Designing a nanobody against a molybdate transport regulator

The binder covers a largely helical surface of an alphaproteobacterial molybdate transport system regulatory protein, where arginines and a lysine lie among leucines, methionines and glycines.

Target: MANSKTAAAPHSAAPSPARGVTRLTHNPAGPAGRLTIRVDLGSQGALGPGKVRLMELIAETGSISAAGRAMEMSYRRAWLLIDSLNRAFRTPVVATQHGGSRGGGAVLTPLGQDLVARYRRLERNAHKAVADDLDAFAEALAAD

Starting nanobody: EVQLVESGGGLVQAGGSLRLSCVASGITVSRSMLAWYRQPPGNERDWVATIFDDDIEYADSVKGRFTVSRDNAKNTLYLQMNSLEPEDTATYYCWDFEDEIWGQGTLVTVSS

Structure prediction before any mutation:
């Protein structure tokens, strides 16, 4: 969120706090008790919902600029995240395509597609595996 | 486990200075995209600044007055706030882009 925009409001897709911190809600439209999953990559950083969502938006829009706008971040910040992703893995995760109609084109490479698919599958599987525990946490929460 | 803890807020006179800290655990500050946001009383949360690698961006309303820095040995993000104005009164939060995590916030009150 935020960036060079004249932000008065974050996001409508308001972020939720982390596990073990002051996280009040994880998704205004969804049930309480969501998991947020981080895959640590050692010295290369991490793969979590932030970069995975950026990759998905690039696949959907074909544009770094459009993906950045959808996440309320500047083109520069979106580009820096993509550059970081491309340096973290042995082959590029996002490729820029020549000749995009506006702001140049971008697509996920086969590796990028695989990472997104695996991350979302991991997320779904983890959520399913602990659904009863998450429900119990949700029922124990104080009312808003 | 990722946690962000802000501190350093308080009451300060207009024209004064204050330094906020955000101590992180579970992430490496030097390799993370982190931001400061603030929520004025009765208003929505506003973006203040973002740091990633060596790149720092500031909201127009704070450029030239606020400075972001890091102490990698302490895994801490700082916000140096100078020339404070009553309009800077807000709860200040740090935010971790990758994990979508906020700290608990620290209140800054700038009196006339």
């Amino acid at each position: 969120m935020a960036n060079s925009k004249t932000a008065a409001a974050p996001h409508s897709a308001a972020p939720s706090p982390a596990r073990g911190v002051t996280r009040l809600t994880h998704n205004p439209a969804g049930p309480a008790g969501r998991l947020t999953i981080r895959v640590d990559l050692g010295s290369q950083g991490a793969l979590g919902p932030g970069k995975v969502r950026l990759m998905e938006l690039i696949a959907e829009t074909g544009s770094i600029s459009a993906a950045g706008r959808a996440m309320e971040m500047s083109y520069r910040r979106a580009w820096l995240l993509i550059d970081s992703l491309n340096r973290a893995f042995r082959t590029p995760v996002v490729a820029t395509q020549h000749g995009g109609s506006r702001g140049g084109g971008a697509v996920l490479t086969p590796l990028g597609q695989d990472l997104v698919a695996r991350y979302r599958r991991l997320e779904r599987n983890a959520h399913k595996a602990v659904a009863d525990d998450l429900d119990a946490f949700a029922e124990a929460l104080a009312a808003d | 486990e990722v946690q962000l803890v802000e501190s350093g807020g308080g009451l300060v006179q207009a024209g004064g200075s204050l330094r906020l800290s955000c101590v992180a655990s579970g992430i490496t500050v030097s390799r993370s995209m982190l931001a400061w946001y603030r929520q004025p009383p009765g208003n929505e949360r506003d973006w203040v600044a973002t740091i990633f690698d060596d790149d720092i961006e500031y909201a127009d309303s704070v450029k030239g007055r606020f400075t972001v820095s890091r102490d990698n040995a302490k895994n801490t993000l700082y916000l140096q706030m100078n020339s404070l104005e009553p309009e800077d009164t807000a709860t200040y939060y740090c935010w971790d882009f990758e994990d979508e995590i906020w700290g608990q916030g620290t209140l800054v009150t700038v009196s006339s």

Numbering runs sequentially along each chain, not by an antibody scheme. All structures and binding outcomes here are computed, not measured. Every swap is made in the nanobody, and each design is compared with its parent, the best design so far.

What does F52→R + D99→R do? In CDR2, F52 rests on target L80, L81 and S84, while D99 in CDR3 forms a salt bridge with target R38.

Prediction: The effect is strongly negative, with no reliable binding pose. Both swaps bring positive charge to an already basic surface, so either could be responsible.

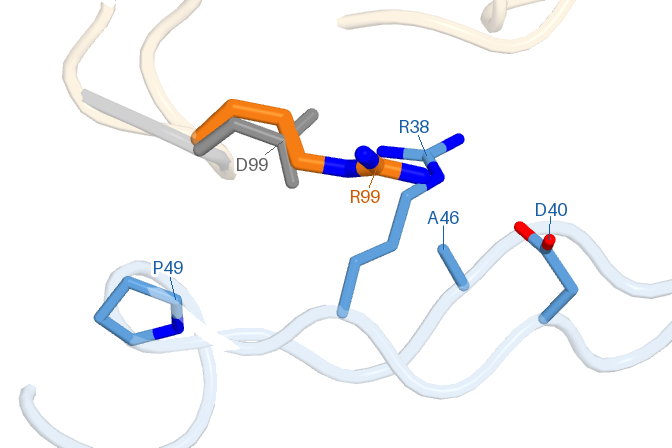
D99→R near target R38, A46 and P49, with the old side chain gray, the new one orange and target residues blue. These views use one predicted model apiece and draw its polar contacts as dashes; the text follows the consensus of the predictions, so the two can differ.

How about R31→E + D99→N? R31 in CDR1 hydrogen-bonds to the backbone of target S43, and D99 pairs with target R38.

Prediction: Binding is greatly impaired, and the placement becomes uncertain. Asparagine keeps aspartate's size without its charge, which may matter beside R38, though E31 could also contribute.

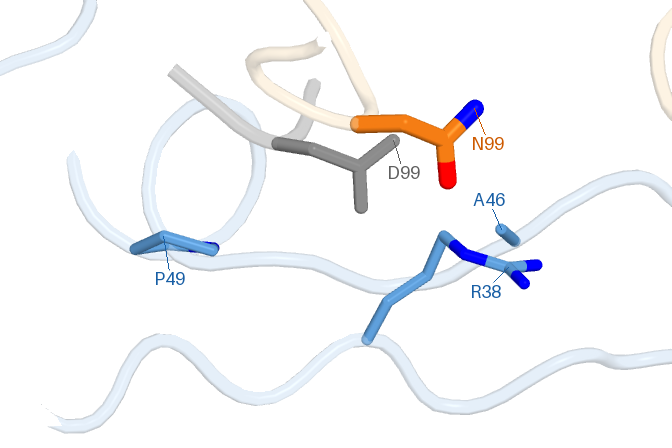
D99→N with target R38, A46 and P49.

What follows from E98→M + E100→Y, both in CDR3? E98 hydrogen-bonds to the target backbone at G48, G50 and K51 and forms a salt bridge with K51. E100 touches target P49.

Prediction: The pair is computed to be very unfavorable, yielding no trustworthy complex. Methionine cannot reproduce E98's polar bonds, a plausible cause that is not separated from the tyrosine.

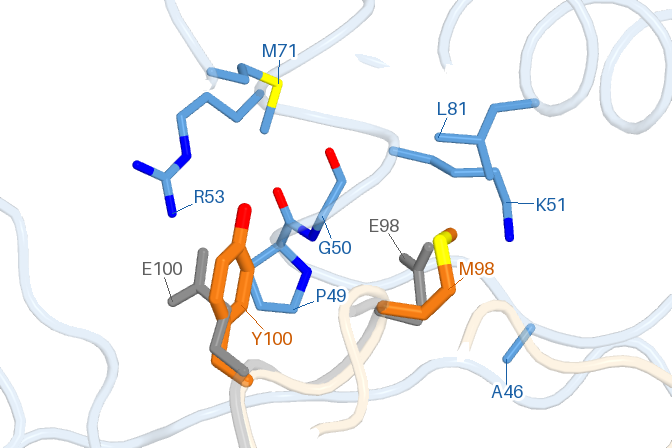
E98→M + E100→Y near target P49, G50, K51 and M71.

Does D96→E matter? This CDR3 aspartate only grazes target R38.

Prediction: Binding improves, and this design becomes the parent. E96 forms a salt bridge with R38, probably thanks to its longer reach. The nanobody shifts, E98 gains a hydrogen bond to target G50's backbone, and E100 leaves target P49.

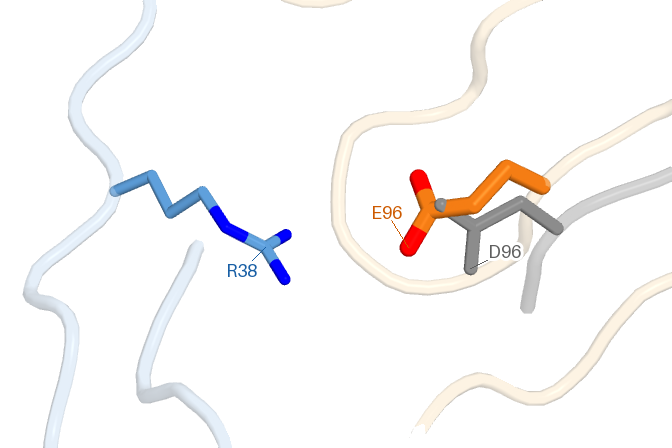
D96→E with target R38.

What happens with M33→A + D55→Y? M33 in CDR1 lies against target R77 and L81. D55 in CDR2 touches target L80 and pairs with R76 and R77.

Prediction: The effect is sharply negative, leaving no dependable pose. Alanine may leave a gap, or tyrosine's ring may crowd the helix.

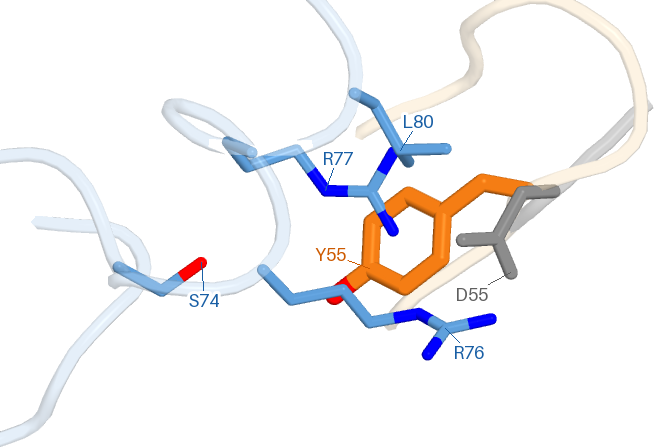
D55→Y near target R76, R77 and L80.

And F97→L + E100→F? F97 in CDR3 nestles against target G50, K51, M71, M73 and L81, while E100 now touches target L24.

Prediction: Binding suffers badly, and the model cannot settle on a complex. Leucine may underfill the space F97 occupies, although the swaps cannot be judged separately.

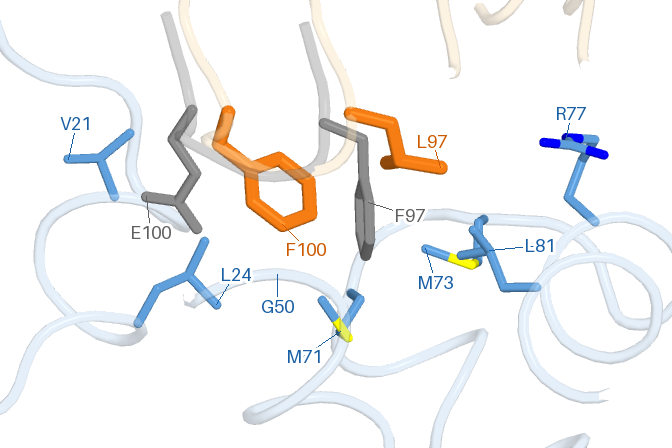
F97→L + E100→F with target L24, M71, M73 and L81.

How does E98→W + I101→N fare? E98 grips the target's G48 to K51 stretch, and I101 in CDR3 has no consistent target contact.

Prediction: This design is highly unfavorable and has no convincing pose. A bulky, uncharged ring probably fits poorly where a carboxylate meets backbone and lysine.

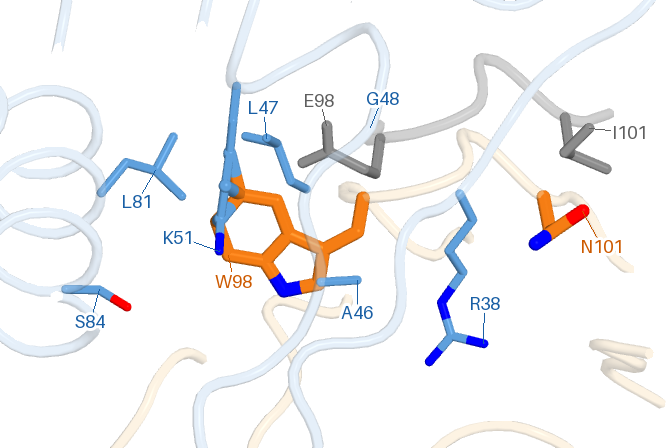
E98→W + I101→N with target A46, G48 and K51.

What of F97→M + I101→V? F97 sits against target M71, M73 and L81, while I101 makes no lasting contact.

Prediction: The swaps greatly impair binding, and placement is again doubtful. The change at 101 is mild, so losing the flat aromatic ring is the likelier cause.

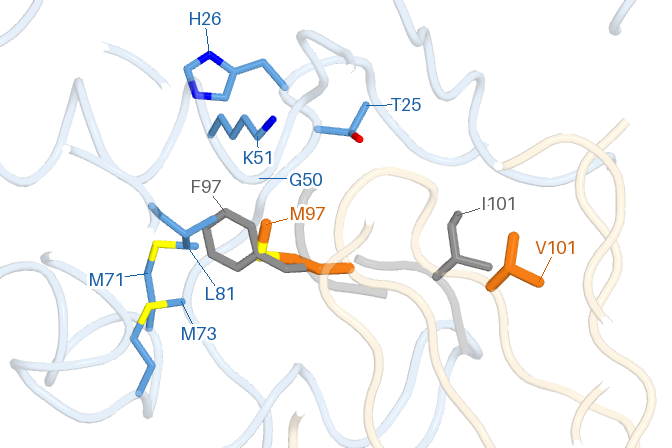
F97→M + I101→V with target K51, M71, M73 and L81.

Where does E98→V + I101→K lead? E98 pairs with target K51 and bonds to nearby backbone, whereas I101 has no steady partner.

Prediction: The effect is heavily negative, with no credible pose. Methionine, tryptophan and valine at 98 all accompany large losses, suggesting that glutamate matters, though each comes with a second swap.

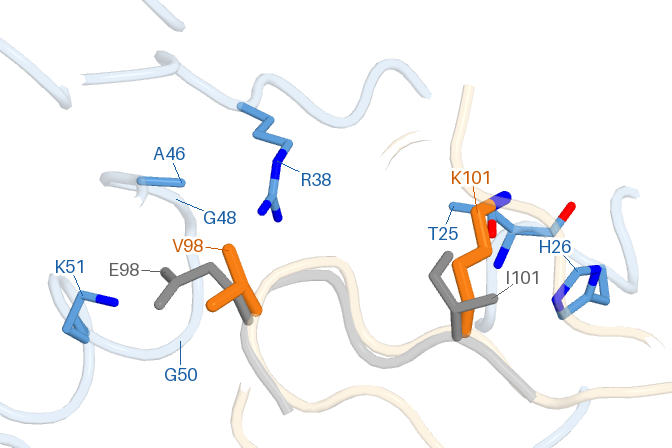
E98→V + I101→K near target G48, G50 and K51.

What does D53→E + E100→W bring? D53 in CDR2 forms a salt bridge with target R87, and E100 touches target L24.

Prediction: The combination is favorable and becomes the parent. In a shifted pose, E53 keeps the bridge, while W100 covers target L24 and M71. Extra nonpolar packing may help, but neither swap is tested alone. The earlier aromatics at 100 may have been undone by their companion swaps.

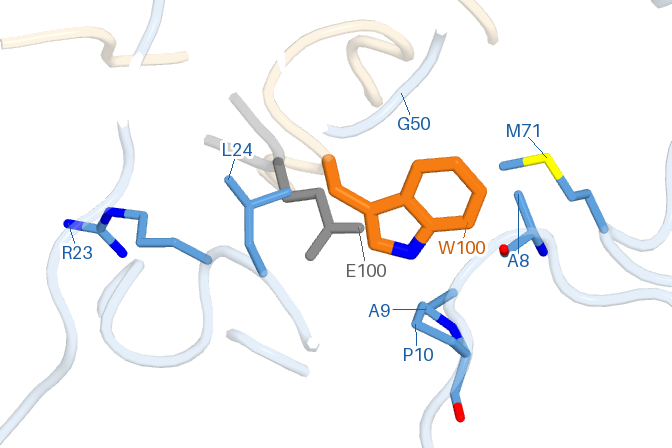
E100→W with target L24, G50 and M71.

How does D99→P + W100→R compare? D99 pairs with target R38, and W100 lies on target L24 and M71.

Prediction: Binding is severely impaired. P99 only brushes target T36 and R38, and R100 keeps L24 but loses M71. As the pose moves, E98 gains a backbone bond to R38 but loses its K51 bridge and its backbone bond to G50, and E57 releases target S74. Proline may distort the loop as well as removing its charge.

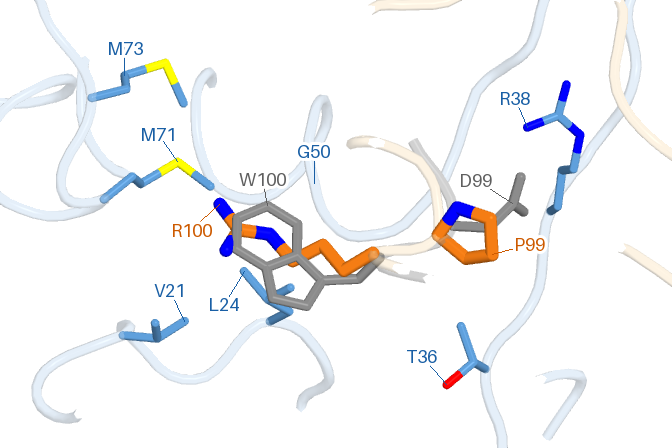
D99→P + W100→R with target L24, T36, R38 and M71.

What about M33→D alone? The methionine leans on target R77 and L81.

Prediction: The effect is negative. D33 still touches L81 and forms a salt bridge with R77, but the pose shifts. E57 loses its own bridge to R77, E96 its bridge to target R38, and E98 a bond to target G50. The new ion pair seems to come at the expense of existing ones.

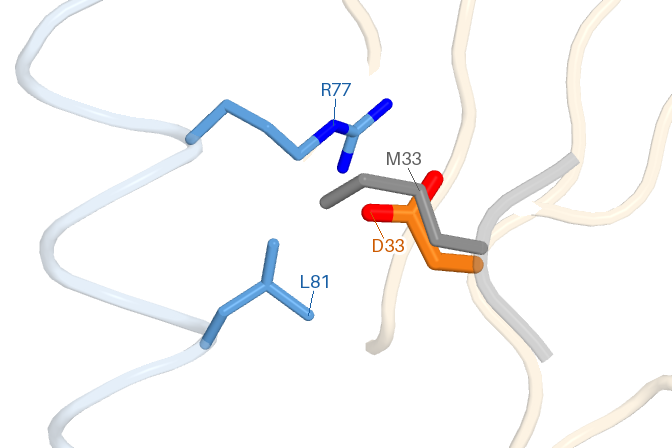
M33→D with target R77 and L81.

What comes of R31→I + D55→L? R31 touches target S43, while D55 contacts target L80 and pairs with R76.

Prediction: The swaps improve binding and are carried forward. I31 meets target G45, and L55 lies across target R76, R77 and L80. E53 also reaches L80, though E98 loses a hydrogen bond to target G50. Leucine plausibly suits the arginines' nonpolar stems, but I31 may share the credit. The salt bridge at 55 appears dispensable.

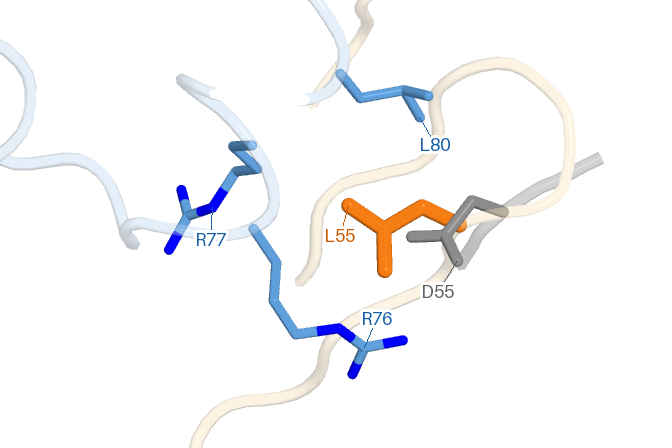
D55→L with target R76, R77 and L80.

What does G26→N do? This CDR1 glycine has only a glancing contact with target R38.

Prediction: Binding is essentially unchanged, so the parent stays. Asparagine likewise only skims R38, suggesting that the position is peripheral.

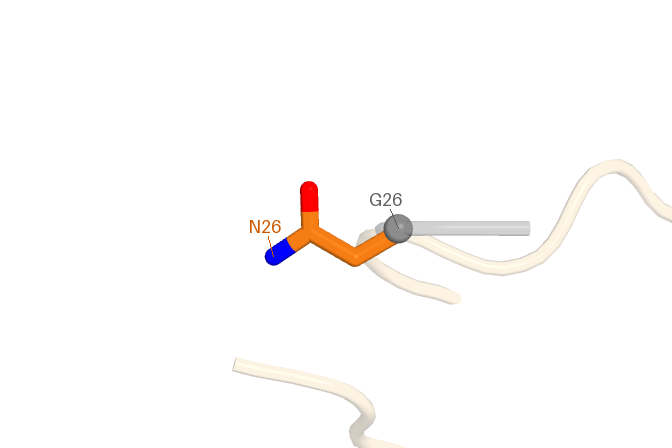
G26→N, with no target residue close enough to draw.

How about F52→W + E96→Q? F52 rests on target L80, L81 and S84, while E96 by now only grazes target R38.

Prediction: The pair is deeply unfavorable, with no reliable complex. Tryptophan may be too large for this spot on the helix, though losing the charge at 96 could also count.

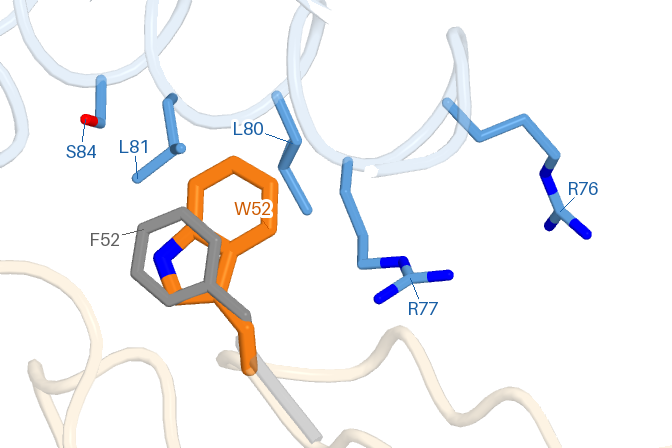
F52→W near target L80, L81 and S84.

Does E57→D make a difference? This CDR2 glutamate hydrogen-bonds to target S74 and pairs with target R76 and R77.

Prediction: Binding is impaired. D57 keeps only the R76 bridge, and E53 loses contact with target L80. The charge is the same, so shorter reach is the likely reason.

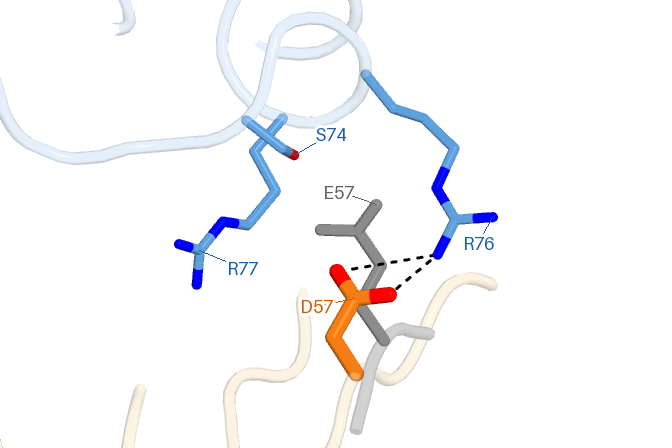
E57→D with target S74, R76 and R77.

The best design overall carries R31→I + D53→E + D55→L + D96→E + E100→W. It is predicted to bind far better than the start, with a confidently modelled interface.

Final nanobody: EVQLVESGGGLVQAGGSLRLSCVASGITVSISMLAWYRQPPGNERDWVATIFEDLIEYADSVKGRFTVSRDNAKNTLYLQMNSLEPEDTATYYCWEFEDWIWGQGTLVTVSS

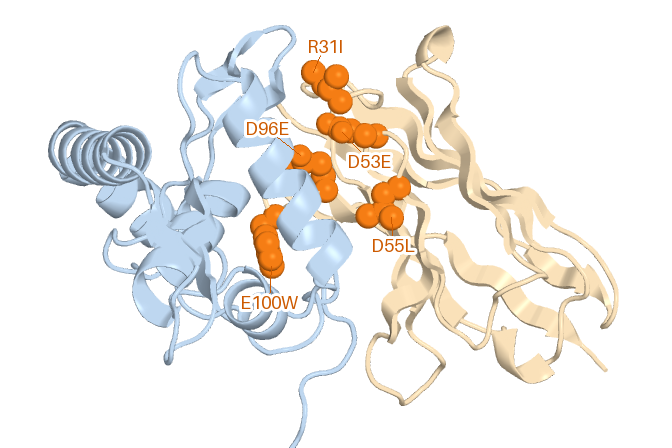
The final complex, target pale blue and nanobody pale orange, with side chains changed from the start as orange spheres.

The predictions favor a binder with nonpolar packing flanked by well-placed acids. Nanobody F52 and M33 cover the target helix around L81, and F97 sits against target M71 and M73. Tryptophan at 100 and hydrophobic side chains at 31 and 55 are favored, though only tested in pairs. Framework residues, including W102, also hold the target's A14 to R19 loop.

Among the acids, the models favor E98 at target K51 and its neighboring backbone, D99 and E96 near target R38, E53 at target R87, and full-length E57 at target S74, R76 and R77. They argue against shortening E57 or putting aspartate at 33 and, less directly, against removing the charge at 98 or 99, replacing either phenylalanine, or adding arginines to this basic surface.